The starting design is a 122-residue nanobody directed at a toxin from Pseudomonadota, possibly a single domain of that protein.

Target sequence: MPYTLSKKAEQDLISIFVDGAQQFGEMQARKYHSELKMVFELLAENPLANRERVEFFPPIRIHPHKAHLLVYAADVSQGVYFVRILHQREDWRNTTFLGS

Starting nanobody: QVQLQESGGGLVQAGGSLRLSCAASGSISSFDQVGWYRQAPGKEREFVATIDKDGRTFYADSVKGRFTISRDNAKNTVYLQMNSLKPEDTAVYYCAVGSGSEYFSRSKTLYWGQGTQVTVSS

Backbone model:
Amino acid sequence: MPYTLSKKAEQDLISIFVDGAQQFGEMQARKYHSELKMVFELLAENPLANRERVEFFPPIRIHPHKAHLLVYAADVSQGVYFVRILHQREDWRNTTFLGS
Amino acid sequence: QVQLQESGGGLVQAGGSLRLSCAASGSISSFDQVGWYRQAPGKEREFVATIDKDGRTFYADSVKGRFTISRDNAKNTVYLQMNSLKPEDTAVYYCAVGSGSEYFSRSKTLYWGQGTQVTVSS
């Protein structure tokens, strides 16, 4: 199944790369970026892997990967739509995500 | 402060169709997510469908392929076309909008309409 990143999720991914390159060097940041892309593909192939969080509108799913949370919506006909990529220290339970 | 008014509910035989409308006071173009929930007697209110400002749609598994959500920002109206209706679709249907421009919101913070009854007879 295909996946799509929202504009905000794309910005999150860029920020992760920039911060990672600054903190750990460009080689490590590139490695992590490739790692995240592989996780996007894995979730697109198995969109039901994480439980649906019906307390949100629309329902979302959350996949933790190392220091980050991949927030997405899944639809069998439309694939996986990544809304945000958040640092795990962010209080996602109480935060309204700024998705645009 | 948005006010939502549903219409189009009624009694229909199984296999039939209905089209629900939700008229908003004020511009729905400022809300990222608009959608529909339903509540059957004795059950919790459940998600049915949502459509975002870019036209991306999501549906509950129980309605996929039978229901189609659309929005007309110029008319400040959200629609739910319900086809191949089943007795299990019997419920009060509520229009809902998220708070502000965020992509998703907690369901507790949604603005709700008054509801329209849909009854599907066998």

All structures and binding changes described here are computed predictions, with no laboratory measurement behind them. Numbering runs sequentially along each chain, without an antibody scheme.

The nanobody cradles the target's loop residues Phe57, Pro58 and Pro59 with Gln33 in CDR1, Thr50 in CDR2, Leu110 in CDR3, and framework Tyr37 and Phe47. CDR3 also forms backbone hydrogen bonds with that loop and sets Phe104 among the target's Phe56, Ile60, Val71, Val83 and Phe97. CDR2 lies against target strands around Ala73 and Tyr81, while framework Lys64 pairs with the target's Asp75.

## Trial 1: position 98

Alanine in place of Gly98, in CDR3, is predicted to impair binding. Both residues only graze the target's Phe57, but the binder's Tyr103 loses its contact with target Pro58. The added methyl group may nudge the loop out of position.

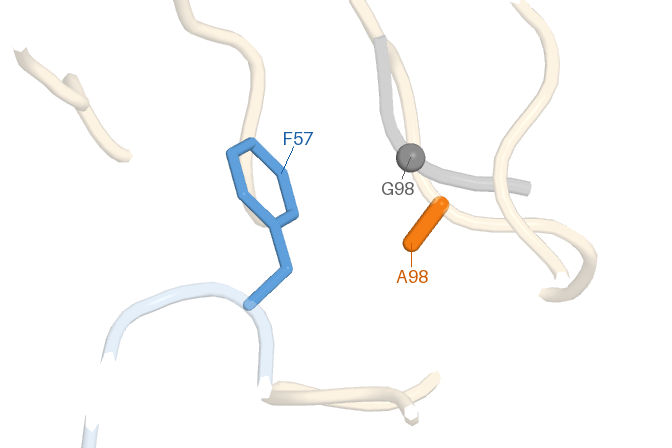
Alanine in place of Gly98 near Phe57, with the old residue gray, the new one orange and the target blue. Each close-up shows one of several predicted models, with close polar atoms joined by dashes; a bond that most other predictions lack is treated as absent in the text.

## Trial 2: positions 56, 103 and 106

With asparagine in place of Arg56 in CDR2, and leucine in place of Tyr103 and methionine in place of Arg106 in CDR3, predicted binding is much weaker. The original residues touch the target's Tyr81, Pro58, Val83 and Phe56. Shorter side chains may not reach as far, but the variant has no reliable pose to confirm this.

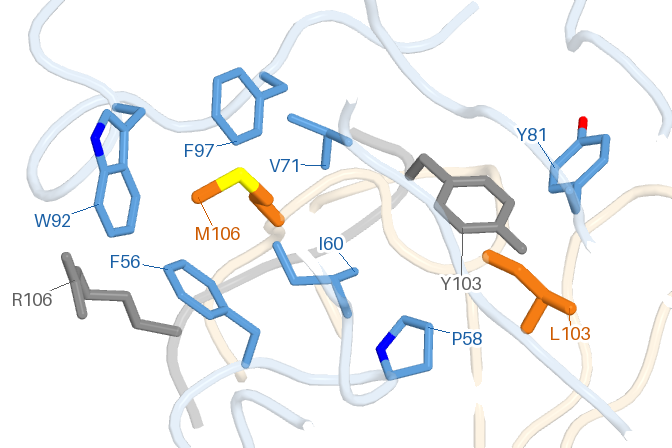
Binder Met106 and Leu103 overlaid on the earlier pose, near target Phe56, Pro58 and Tyr81.

## Trial 3: positions 56, 58, 104 and 106

This trial puts asparagine in place of Arg56, arginine in place of Phe58, methionine in place of Phe104 and tyrosine in place of Arg106. It is predicted to be strongly deleterious. Two phenylalanine rings disappear, one from the target's Ala73 strand and one from its hydrophobic pocket. Either loss could matter, and the placement is too uncertain to tell.

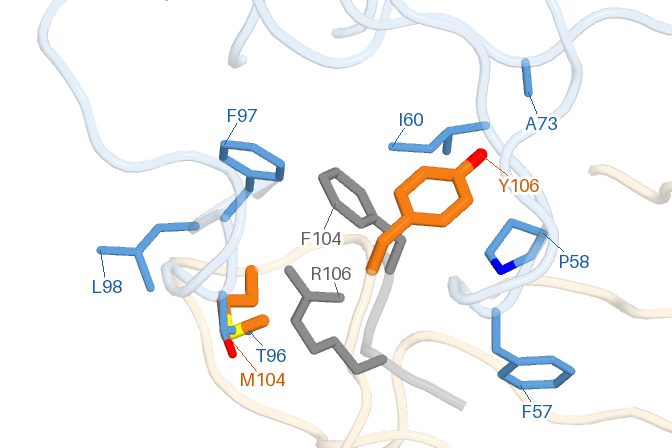
Binder Met104 and Tyr106 overlaid on the earlier pose, near target Ile60 and Phe97.

## Trial 4: positions 35, 56 and 101

Threonine in place of Gly35, aspartate in place of Arg56 and tyrosine in place of Ser101, one in each CDR, make binding far less likely, by the model. No dependable complex emerges. Gly35 lies close to the target's Phe57, where a branched side chain may not fit, and aspartate offers little to pack against target Tyr81.

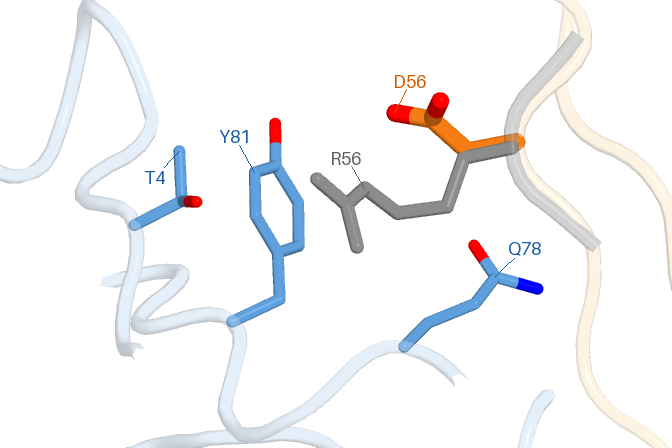
Binder Asp56 overlaid on the earlier pose, near target Gln78 and Tyr81.

## Trial 5: positions 33, 50 and 103

Leucine in place of Gln33, valine in place of Thr50 and asparagine in place of Tyr103 are predicted to impair binding severely. All three originals touch the target's Pro58, and the variant's position is uncertain. Greasier residues at 33 and 50 might suit that nonpolar loop, but asparagine gives up a broad aromatic surface.

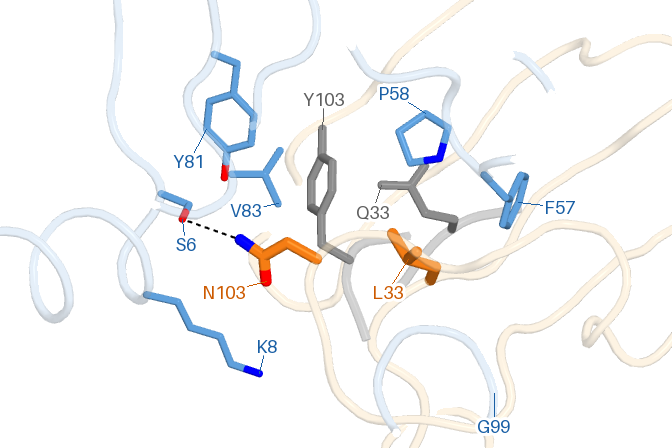
Binder Asn103 and Leu33 with target Phe57, Pro58, Tyr81 and Val83.

## Trial 6: positions 34, 35 and 58

Given phenylalanine in place of Val34, tyrosine in place of Gly35 and histidine in place of Phe58, the nanobody is predicted to bind far more weakly. It finds no settled pose. The two CDR1 positions originally just brush the target's Phe57, so two new rings could crowd the cradle or disturb the nanobody's fold.

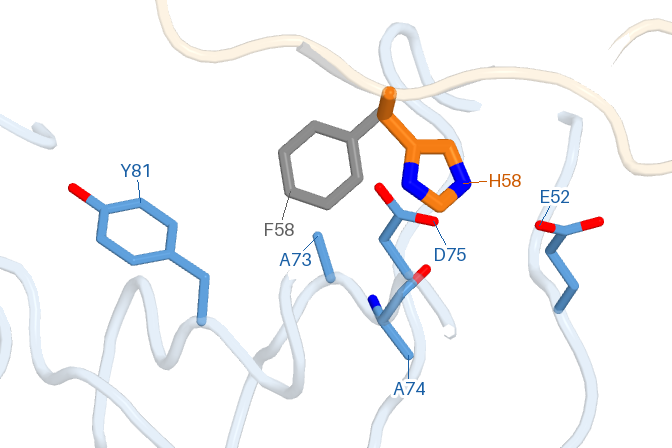
Binder His58 overlaid on the earlier pose, near target Ala73, Ala74 and Asp75.

## Trial 7: position 58

Tryptophan in place of Phe58, in CDR2, is predicted to be deleterious. The larger ring keeps the target's Ala73, Ala74 and Asp75 and adds Gln78 and Tyr81. The binder's Tyr103 leaves target Pro58 and picks up Ser6 and Lys8. The contacts do not explain the decline: touching more residues need not mean fitting better.

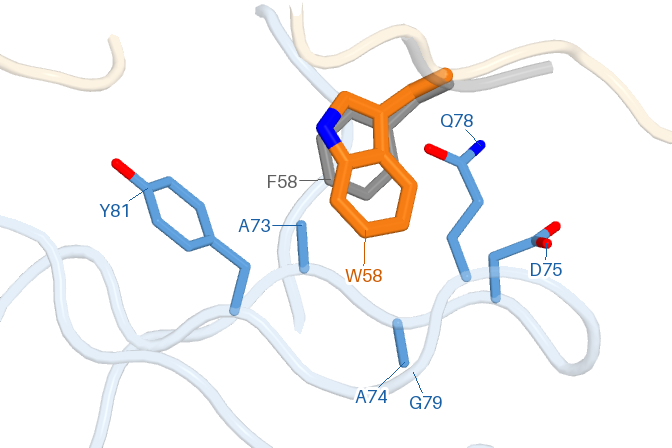
Tryptophan in place of Phe58, with target Ala73, Asp75, Gln78 and Tyr81.

## Trial 8: positions 53, 98, 104 and 106

Predicted binding is much weaker with proline in place of Lys53, arginine in place of Gly98, leucine in place of Phe104 and lysine in place of Arg106. No trustworthy pose remains. Position 98, where even alanine is unfavorable, is one suspect, and leucine may also underfill the target's pocket around Val71.

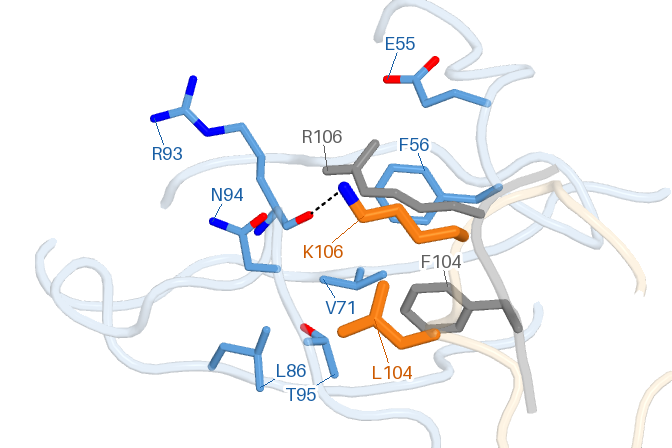
Binder Leu104 and Lys106 with target Phe56, Val71 and Arg93.

## Trial 9: positions 97, 101 and 105

Three CDR3 changes, leucine in place of Val97 and glycine in place of both Ser101 and Ser105, are predicted to be highly deleterious. Ser105 bonds backbone to backbone with the target's Phe57. Glycine could do likewise, but two glycines may leave the loop too flexible, an idea the unresolved pose cannot test.

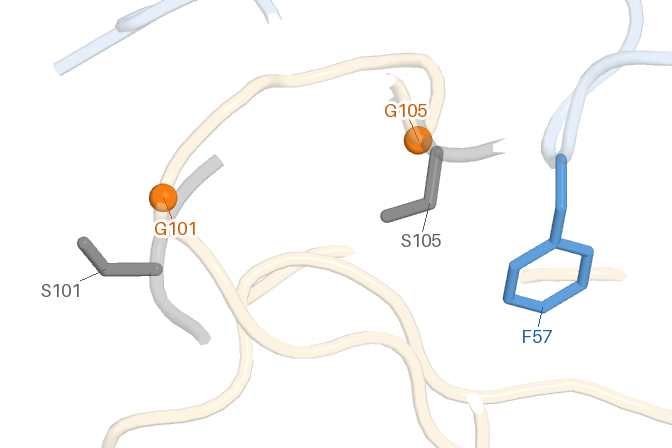
Binder Gly105 and Gly101 overlaid on the earlier pose, near target Phe57.

## Trial 10: positions 102, 104 and 110

With histidine in place of Glu102, methionine in place of Phe104 and tyrosine in place of Leu110, all in CDR3, the design is much less likely to bind, by the model. Its placement is unreliable. Flexible methionine may fill the target's pocket less well than a ring, while tyrosine may crowd target Phe57, which Leu110 touches.

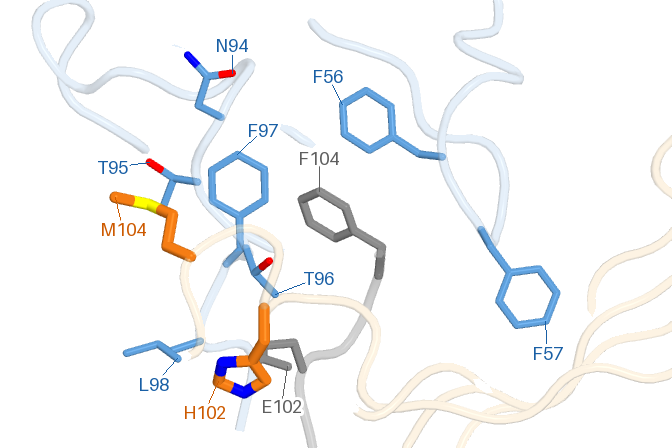
Binder Met104 and His102 overlaid on the earlier pose, near target Phe56 and Phe97.

## Trial 11: positions 56, 102, 107 and 109

Histidine in place of Arg56, aspartate in place of Glu102, lysine in place of Ser107 and asparagine in place of Thr109 are predicted to improve binding. Glu102 rests on the target's Phe97, whereas the shorter Asp102 forms a salt bridge with Arg84 and a hydrogen bond to Thr95, a more natural setting for an acid. His56 stays on target Tyr81, Lys107 keeps the backbone pairing with target Glu55, and Asn109 makes no steady contact.

The binder's Asp52 and Asp54 also gain hydrogen bonds to target Tyr81 and the Lys7 backbone, respectively, although Tyr103 and Phe104 shed some packing. No single change can be credited, and all four pass into the current lead.

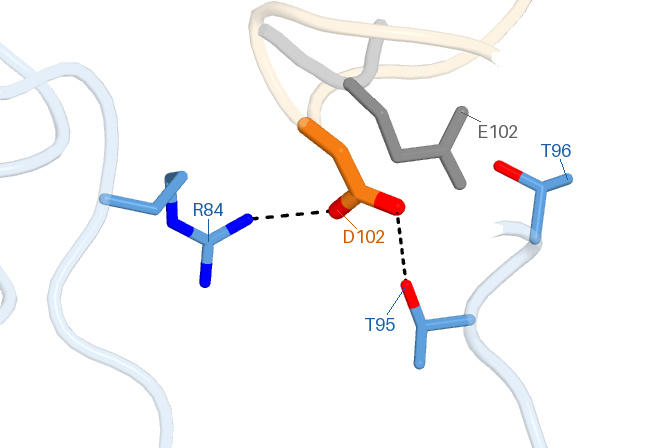
Aspartate in place of Glu102, with the old binder overlaid on the new pose, near target Arg84 and Thr95.

## Trial 12: positions 56, 98, 101 and 102

Valine in place of His56, isoleucine in place of Gly98, glutamine in place of Ser101 and tryptophan in place of Asp102 are predicted to impair binding greatly against the current lead. The pose becomes uncertain. Tryptophan cannot keep the salt bridge to the target's Arg84, and position 98 again takes on bulk.

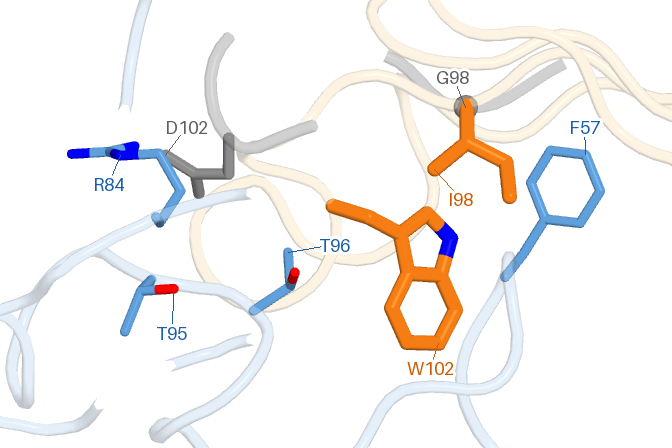
Binder Trp102 and Ile98 overlaid on the earlier pose, near target Phe57 and Arg84.

## Trial 13: positions 35, 54, 58 and 110

This variant has arginine in place of Gly35, asparagine in place of Asp54, tyrosine in place of Phe58 and glutamine in place of Leu110. It is predicted to bind far more weakly, and no clear pose is found. Charged and polar groups at 35 and 110 probably make poor neighbors for the target's Phe57.

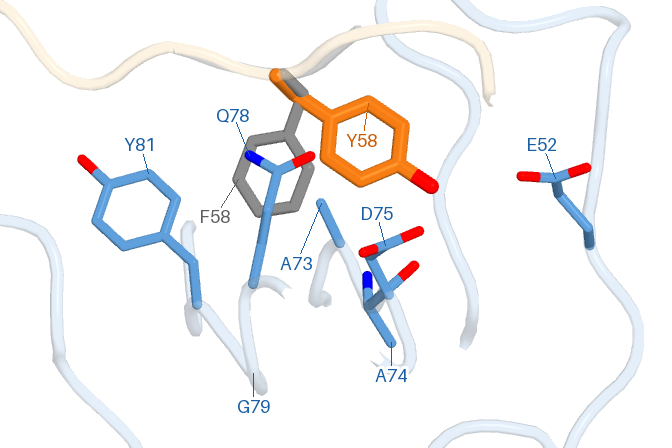
Binder Tyr58 overlaid on the earlier pose, near target Ala73 and Ala74.

## Trial 14: positions 58, 103, 105 and 109

Tyrosine in place of Phe58, phenylalanine in place of Tyr103, tyrosine in place of Ser105 and aspartate in place of Asn109 leave predicted binding much weaker. In the current lead, Phe58 touches the target's Ala73 and Ala74, and Tyr103 its Ser6, Lys8 and Val83. Both keep their rings, and without a credible pose the cause is unclear.

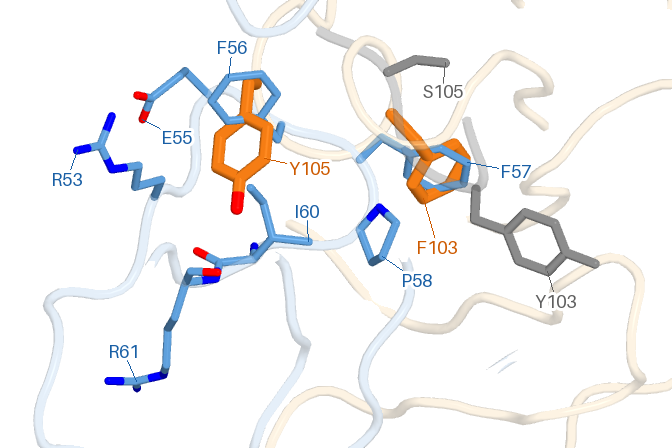
Binder Tyr105 and Phe103 overlaid on the earlier pose, near target Phe57 and Pro58.

## Trial 15: positions 56, 58, 105 and 106

Serine in place of His56, isoleucine in place of Phe58, aspartate in place of Ser105 and lysine in place of Arg106 are predicted to be strongly deleterious. The complex is poorly defined. Serine probably loses the packing on the target's Tyr81, and lysine may not reproduce arginine's hold on target Phe56 and the Thr96 backbone.

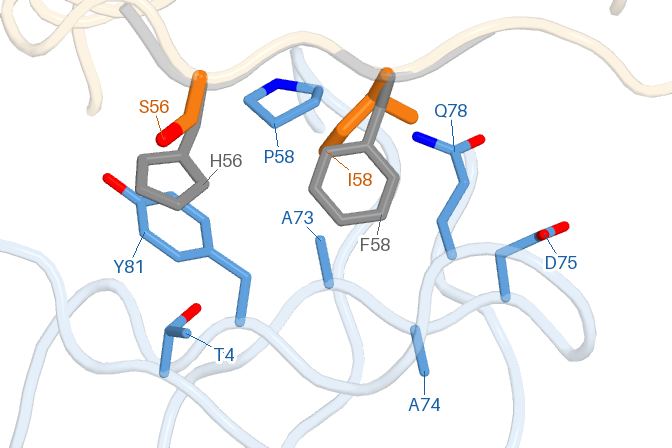
Binder Ile58 and Ser56 overlaid on the earlier pose, near target Ala73 and Tyr81.

## Trial 16: position 104

Tyrosine in place of Phe104, in CDR3, is predicted to be neutral. The ring still meets the target's Phe56, Ile60 and Val71, trades Arg84 and Leu86 for Val83, and gains a hydrogen bond to the Trp92 backbone. That bond may only repay the cost of burying a hydroxyl. The current lead keeps phenylalanine.

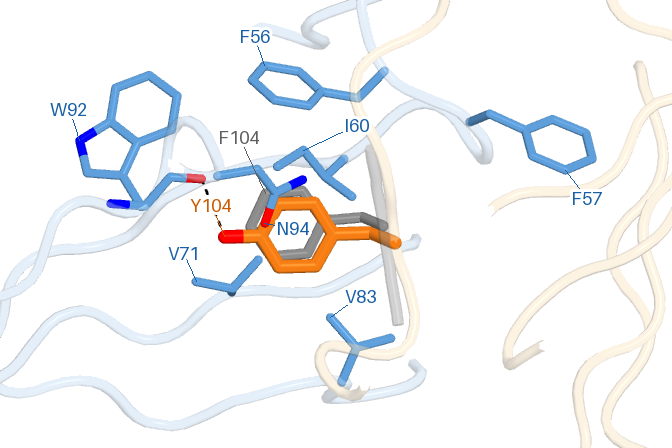
Tyrosine in place of Phe104, with target Phe56, Ile60, Val71 and Trp92.

## Trial 17: position 105

With tyrosine in place of Ser105, in CDR3, the nanobody is predicted to bind more tightly. Both residues make the same backbone bond with the target's Phe57, so the contacts offer no explanation. Tyr105 joins the current lead. Its presence in trial 14 shows how a combination can hide a useful change.

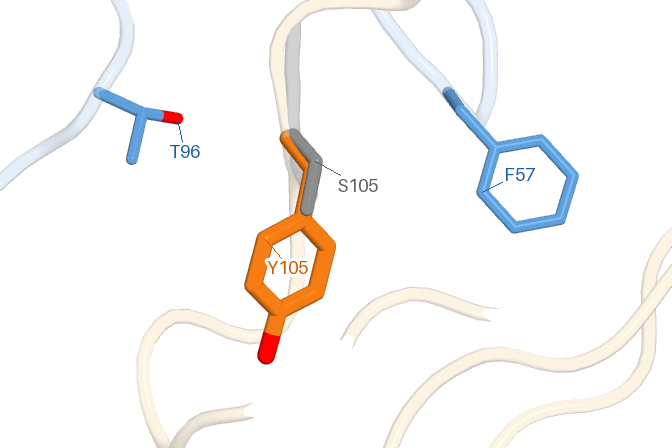
Tyrosine in place of Ser105, with target Phe57 and Thr96.

## Trial 18: positions 101, 104 and 105

Isoleucine in place of Ser101, tryptophan in place of Phe104 and glutamate in place of Tyr105 are predicted to impair binding sharply. Trp104 reaches the target's Trp92 but loses Ile60, Arg84, Leu86 and Phe97, suggesting it is too large to seat well. Glu105 keeps the backbone bond but gives up the favorable tyrosine, and Ile101 only skims target Lys8.

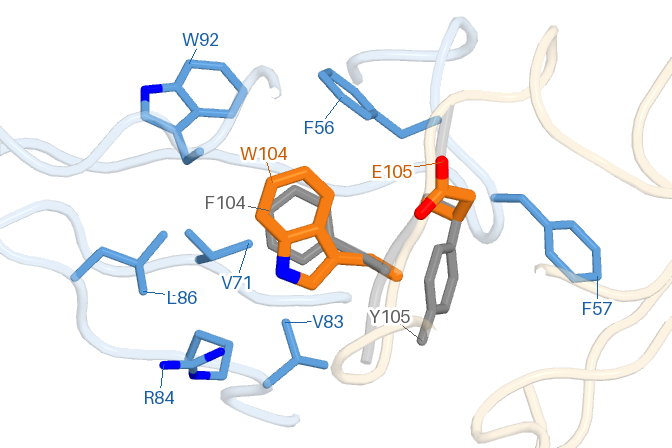
Binder Trp104 and Glu105 with target Phe56, Phe57, Val71 and Trp92.

## Trial 19: positions 56, 58 and 101

Tryptophan in place of His56, methionine in place of Phe58 and glutamate in place of Ser101 are predicted to be beneficial. Trp56 extends histidine's contact with the target's Tyr81 to Pro58 and Ala73. Met58 keeps target Pro59 but releases Ala73 and Ala74, perhaps making room for the tryptophan. Glu101 turns a glancing contact with target Lys8 into a salt bridge. Their separate contributions are unknown, and all three are kept.

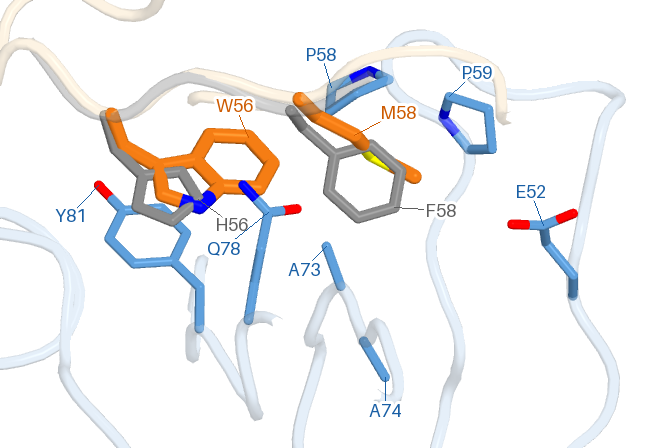
Binder Met58 and Trp56 with target Pro58, Pro59, Ala73 and Tyr81.

## What the predictions favor

The best design overall comes from trial 19, with a confidently modelled interface and much stronger predicted binding than the start. It carries Trp56, Met58, Glu101, Asp102, Tyr105, Lys107 and Asn109.

Final nanobody: QVQLQESGGGLVQAGGSLRLSCAASGSISSFDQVGWYRQAPGKEREFVATIDKDGWTMYADSVKGRFTISRDNAKNTVYLQMNSLKPEDTAVYYCAVGSGEDYFYRKKNLYWGQGTQVTVSS

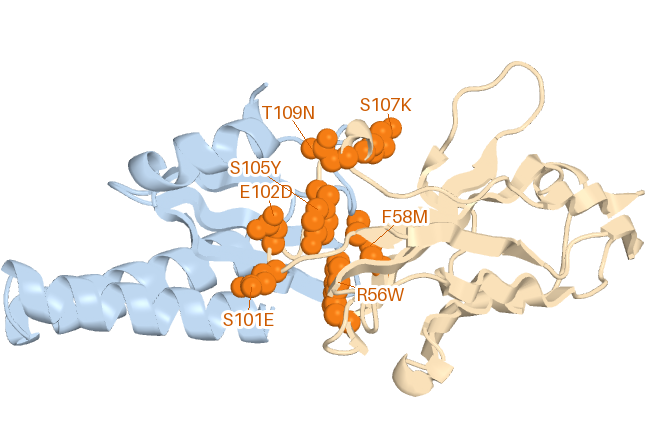
The final complex, with the target pale blue, the binder pale orange and side chains that differ from the start as orange spheres.

The predictions favor a snug cradle for the target's Phe57 to Pro59, built from binder positions 33, 37, 47, 50 and 110, with backbone pairing from 105 and 107. They favor phenylalanine or tyrosine at binder position 104 for the pocket around target Phe56, Ile60 and Val71, and tyrosine at 105. The best design also keeps Tyr103 and Arg106, covers target Tyr81 with a large ring at 56 beside a flexible methionine at 58, and matches charges at the rim: acids at 101 and 102 face target Lys8 and Arg84, and Lys64 faces Asp75.

The clearest changes to avoid are alanine at binder position 98 and tryptophan at 58, each unfavorable alone. Side chains at 35, larger residues at 98, and nonaromatic residues or tryptophan at 104 also fare poorly in the predictions, though only in combinations, so those warnings are less certain.